# Minibinder design against a VanZ family protein

Target, a VanZ family protein from Gammaproteobacteria (possibly a single domain): MRPLAVLGALGWMGVLFWLSAQPDLPSPVELPYGDKFSHFTAYGILSGLYLLSMRRCGGYTLGQVLLAAVLATLYGISDEWHQSFVPGRSPDVWDVVADASGALAAAFLLRWLLSPRPSV

Starting minibinder, 69 residues: NEEEKEKEKQKKQNIKALSEAIDFLKAFRDFIRNLEPNLDDDEKLDYKEVIAFIEIMIAFLEIFLKFQQ

The site is a mostly hydrophobic, helical surface that includes target L4, L7, W12, V15, I45, L49 and L52. It is bordered by target R2 and R56 on one side and the target loop from Q22 to P28 on the other, and the binder lays two helices across it. All structures here are models, and every effect on binding is predicted from them rather than measured.

Candidate 1. With V50->T in helix 2 and F67->N near the binder's C-terminus, the predicted effect is positive. T50 keeps valine's packing against target L4 and A5 and adds a hydrogen bond to the A5 backbone. Neither residue at position 67 holds a steady contact. The two effects cannot be separated, and both mutations enter the running best.

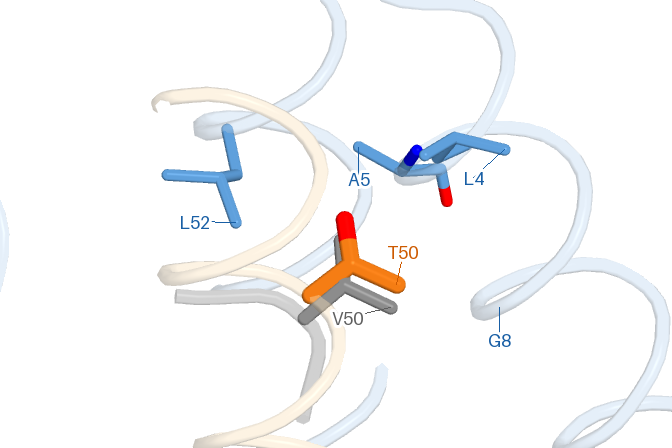
V50->T beside target L4, A5, G8 and L52, with the old side chain in gray, the new one in orange and target residues in blue. Here and below, any dashes link polar atoms that lie close in one sampled model; the discussion ignores those that don't recur across predictions.

Candidate 2. F53->L and F60->S, both in helix 2, come out far behind in the prediction. In the running best, F53 rests on target I45, G48, L49, L52 and L110, and F60 on target W12, S38 and T41. Without these rings the binder has no reliable placement, probably because too much hydrophobic packing is lost.

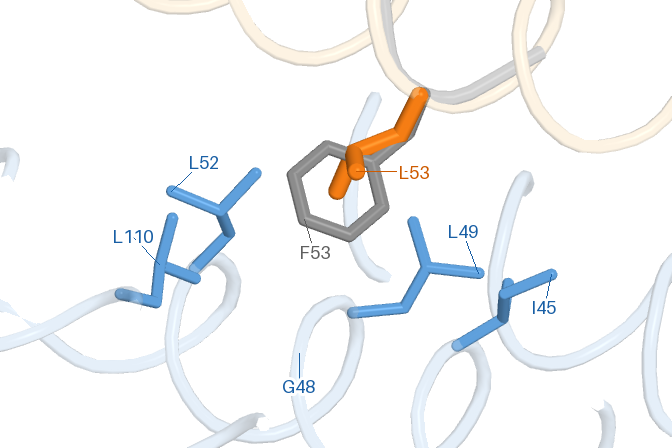
F53->L with target I45, G48, L49, L52 and L110.

Candidate 3. D46->Y plus E49->V, in helix 2, is predicted to diminish binding. Both salt bridges to target R2 go, although Y46 hydrogen-bonds to the backbone of target M1, R2 and A5, and V49 still meets target L52. The binder shifts, and its F24 leaves target G11 and V15. The new contacts apparently fail to compensate.

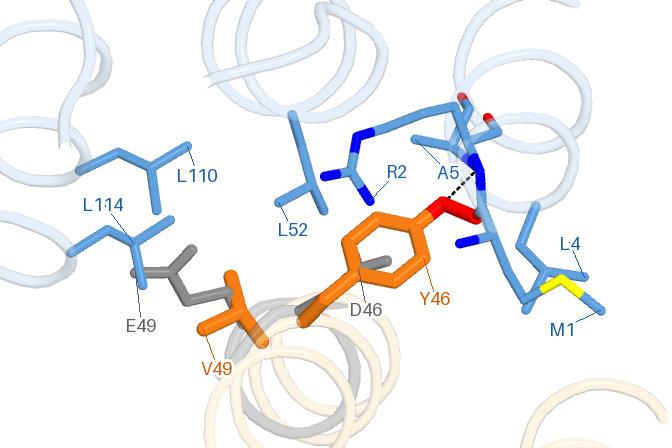
D46->Y and E49->V, with the old binder overlaid on the new pose, near target M1, R2, L4, A5 and L52.

Candidate 4. N14->F in helix 1, paired with F53->L, is computed to be strongly unfavorable. N14 only grazes the target loop, whereas F53 sits on the hydrophobic patch around target I45 and L49. Again no dependable pose emerges. F53->L is common to both such cases and is the likely cause, though it is never tested alone.

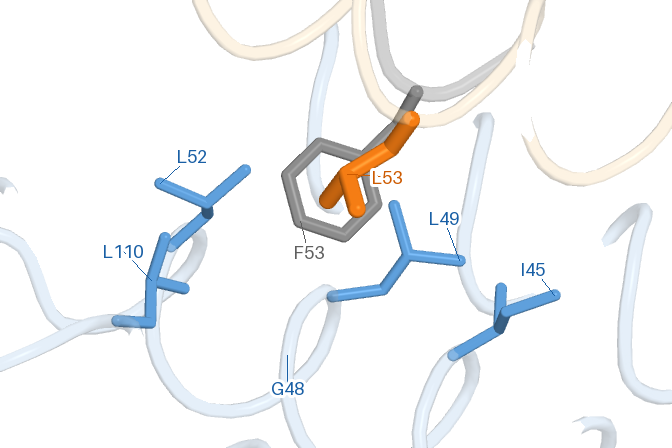
F53->L against target I45, G48, L49, L52 and L110.

Candidate 5. F28->L, in helix 1, is predicted to boost binding. Leucine gives up the ring's contact with target G8 but keeps target L7. Binder F31 and I32 now reach L7 too, and binder A21 meets target V15, suggesting that a smaller hydrophobic side chain lets the helix settle closer. L28 joins the running best.

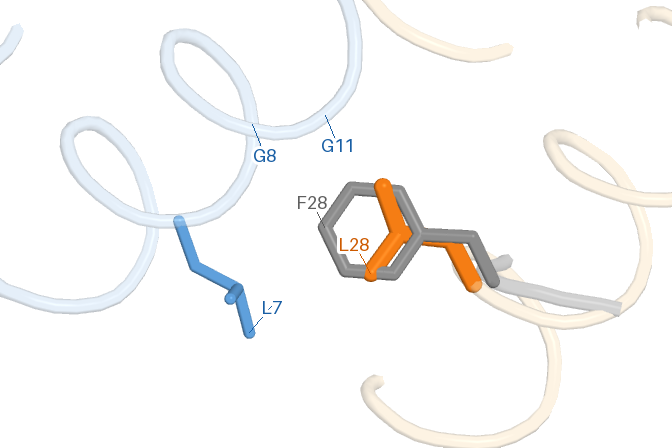
F28->L near target L7, G8 and G11.

Candidate 6. For I32->G, late in helix 1, the predicted effect is negative. Isoleucine covers target L4 and L7, while glycine hardly reaches L4, and binder D46 loses its hydrogen bonds to the target backbone. Glycine may also weaken the helix.

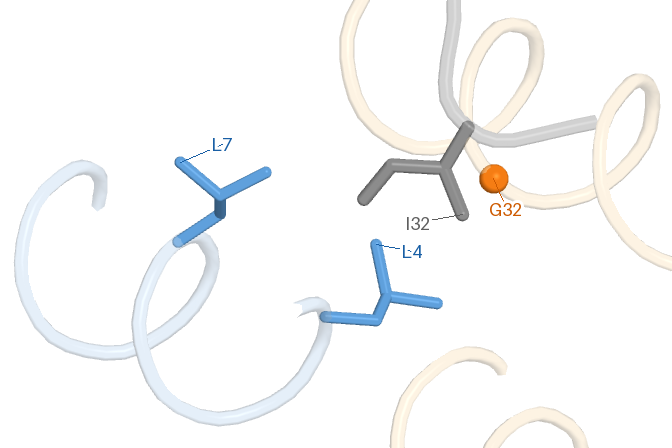
I32->G next to target L4 and L7.

Candidate 7. A17->N, in helix 1, comes out about level in the prediction. Asparagine keeps the contact with target Q22 and adds a hydrogen bond to it. Binder L18 and A21 lose their packing on target L19 and V15, which may cancel any gain. The running best retains A17.

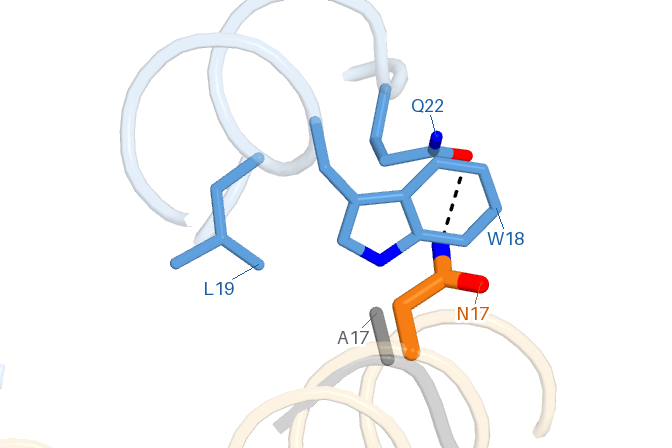
A17->N among target W18, L19 and Q22.

Candidate 8. L28->D is computed to be unfavorable. Where leucine lies against target L7, aspartate just brushes L7 and G8, and binder F31 and I32 lose L7 as well. A short, charged side chain seems ill suited to this nonpolar surface.

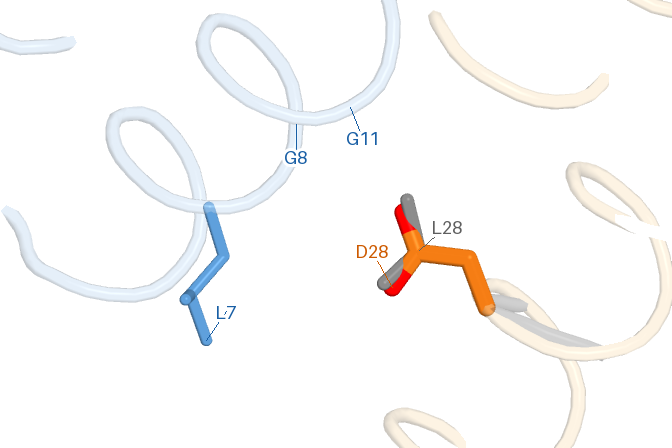
L28->D facing target L7, G8 and G11.

Candidate 9. E49->V, this time alone, comes out ahead in the prediction. Valine gives up salt bridges to target R2 and R56 but stays on target L52, a natural partner for a nonpolar residue. Binder D42 picks up R2 and binder L39 meets target L4, perhaps offsetting the loss. V49 is carried forward, and the result points to D46->Y as the liability in candidate 3.

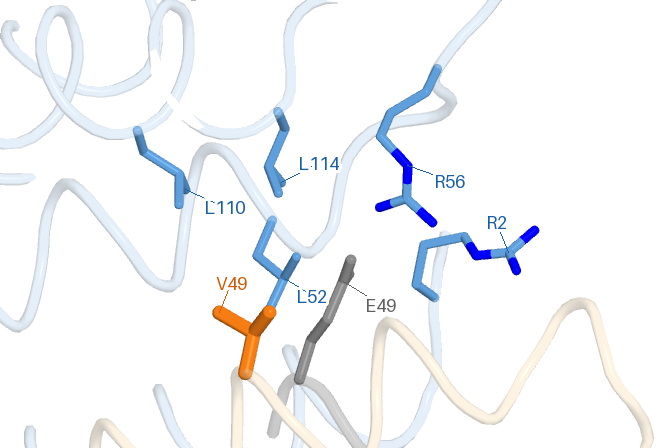
E49->V with target R2, L52, R56, L110 and L114.

Candidate 10. E43->N and Q68->P, at opposite ends of helix 2, are predicted to diminish binding. N43 hydrogen-bonds to target R2, which E43 scarcely contacts, while P68 largely loses glutamine's packing on target P26. Removing a negative charge near R2 or putting proline in a helix could each be responsible.

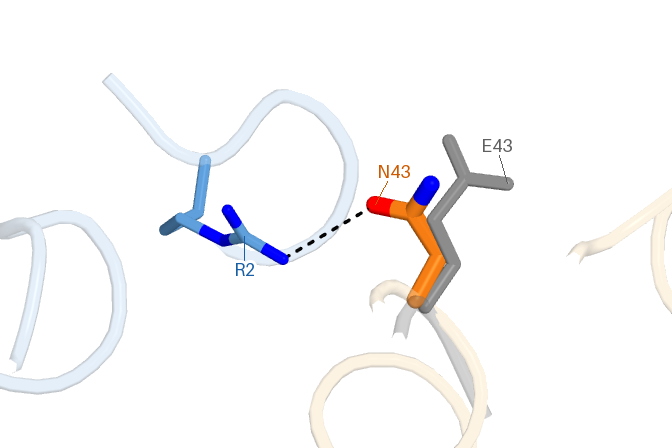
E43->N beside target R2.

Candidate 11. V49->W with M57->I, both in helix 2, has a strongly negative predicted effect. Tryptophan extends beyond target L52 to L110, L113 and L114, and I57 keeps methionine's partners, target W12 and I45. However, binder L25, L45 and I56 lose their packing on the target. The added bulk or the branching at position 57 may disturb the fit.

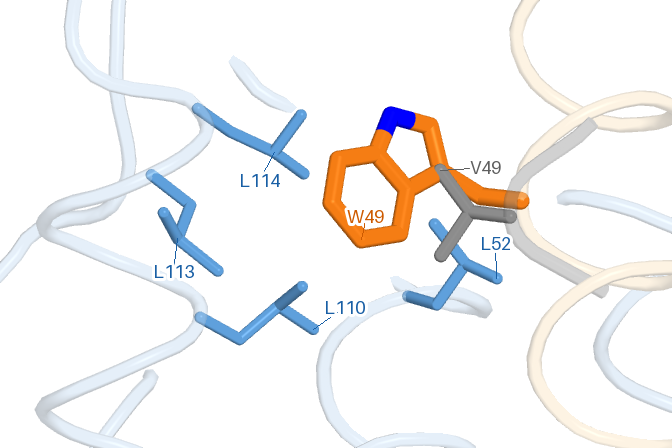
V49->W with target L52, L110, L113 and L114.

Candidate 12. F24->M and L28->E, in helix 1, come out behind in the prediction. F24 covers target G11 and V15, but methionine only skims target W18. Glutamate, like aspartate before it, makes little contact with target L7. Either loss of nonpolar packing could account for the result.

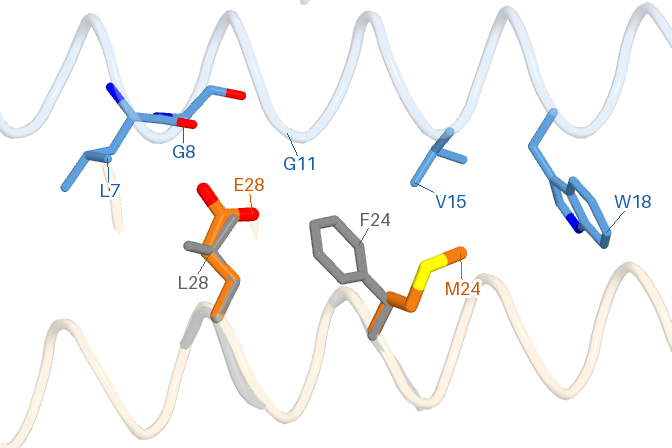
F24->M and L28->E near target L7, G8, G11, V15 and W18.

Candidate 13. Reverting with T50->V leaves predicted binding about the same. By now T50 has only glancing contacts, and valine regains packing on target L4 and A5 while binder Y47 loses L4. The threonine hydroxyl therefore seems dispensable in this background, though T50 stays in the running best.

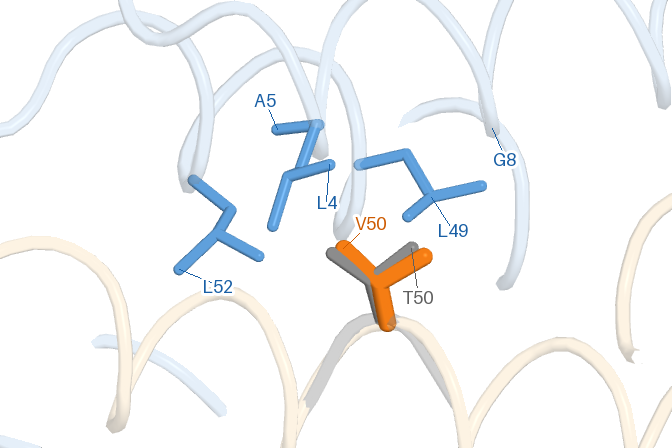
T50->V with target L4, A5, G8, L49 and L52.

Candidate 14. K7->A, early in helix 1, is computed to be roughly neutral. Neither side chain has a lasting contact with the target, which fits the outcome. K7 is kept.

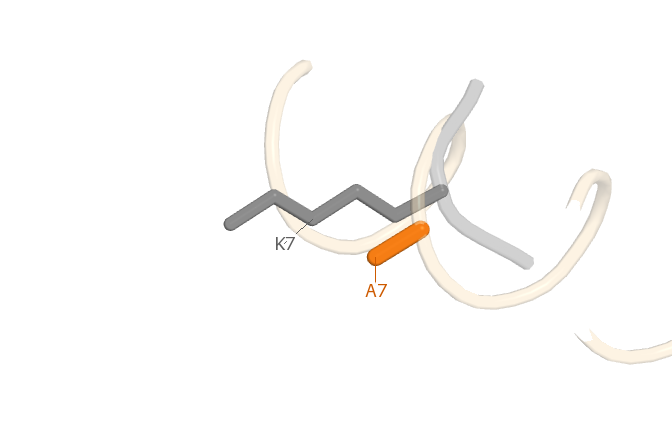
K7->A, with no target residue close enough to draw.

Candidate 15. Y47->V, in helix 2, is predicted to diminish binding sharply. Both residues touch target L4, so that contact alone does not explain the drop. Binder L39, D42 and L45 lose contacts with target L4, R2 and L114 respectively, suggesting that the tyrosine ring helps position this end of the binder.

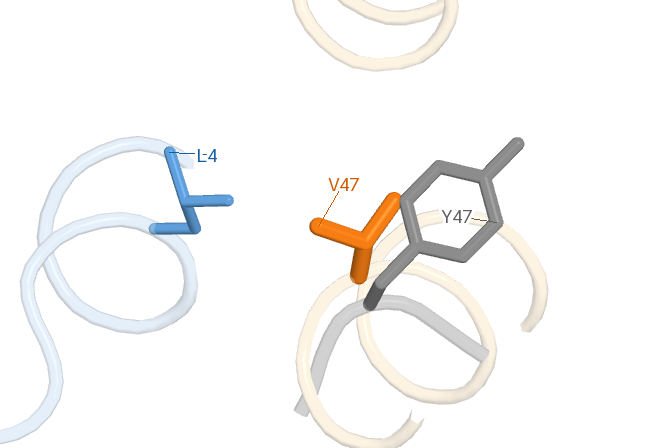
Y47->V against target L4.

Candidate 16. The predicted effect of E43->S is negative. Glutamate only grazes target R2 and L4, and serine makes no stable contact. Binder D46 also loses its salt bridge to R2, although binder D42 gains one to target R55. Since both neutral replacements at position 43 occur in weaker candidates, its charge may help from a distance.

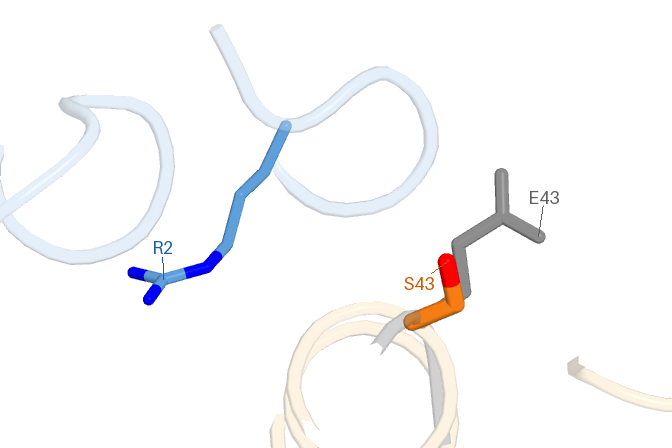
E43->S near target R2.

Candidate 17. Q10->D with K11->R, early in helix 1, is computed to be favorable. D10 rests on target P23 as glutamine does, and position 11 remains without a steady contact, so the mutated residues' own contacts do not explain the gain. Nearby, binder Q13 and N14 now reach P23, and Q13 hydrogen-bonds to target Q22, which may reflect a better fit to the loop. Both mutations are kept.

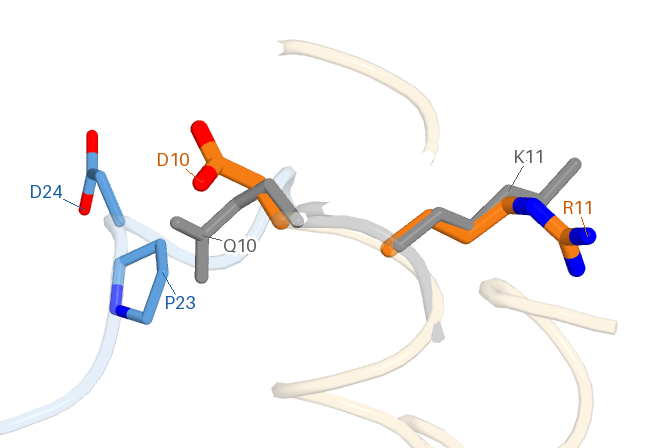
Q10->D and K11->R beside target P23 and D24.

Candidate 17 is the best design overall. It carries Q10->D, K11->R, F28->L, E49->V, V50->T and F67->N, has a confidently modelled interface, and comes out far ahead of the start in the prediction.

Final minibinder: NEEEKEKEKDRKQNIKALSEAIDFLKALRDFIRNLEPNLDDDEKLDYKVTIAFIEIMIAFLEIFLKNQQ

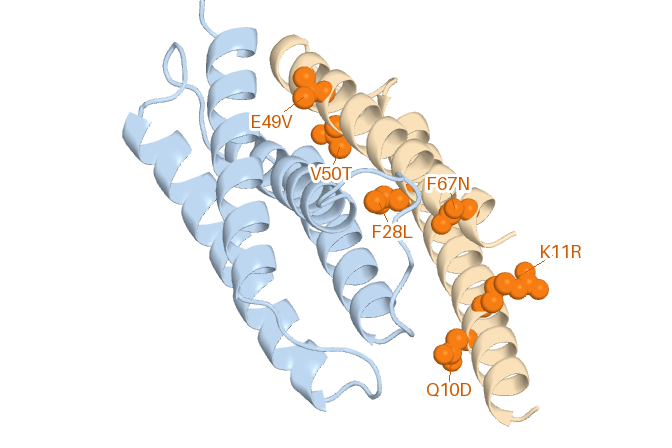
The final complex, with the target in pale blue, the binder in pale orange and side chains that differ from the start as orange spheres.

## What the predictions favor

The predictions favor a hydrophobic core with polar edges. The core has aromatic rings at binder F53, over target I45, G48 and L49, at F60, over target W12, and at F24, over target G11 and V15. The evidence is strongest for F53, though all three are changed only in paired mutations. Around target L4 and L7, the preferred binder residues are leucine at 28, isoleucine at 32 and tyrosine at 47. Valine at binder position 49 suits target L52, and position 50 accepts threonine or valine.

At the edges, the predictions favor keeping acidic binder D42, E43 and D46 near target R2, and the D10 and R11 pair near the target loop. They disfavor negative charge at binder position 28, glycine at 32, smaller replacements for the aromatic rings, and the combination of W49 with I57. An extra hydrogen bond or a wider patch of contact is not enough on its own to raise predicted binding, particularly when packing is lost elsewhere.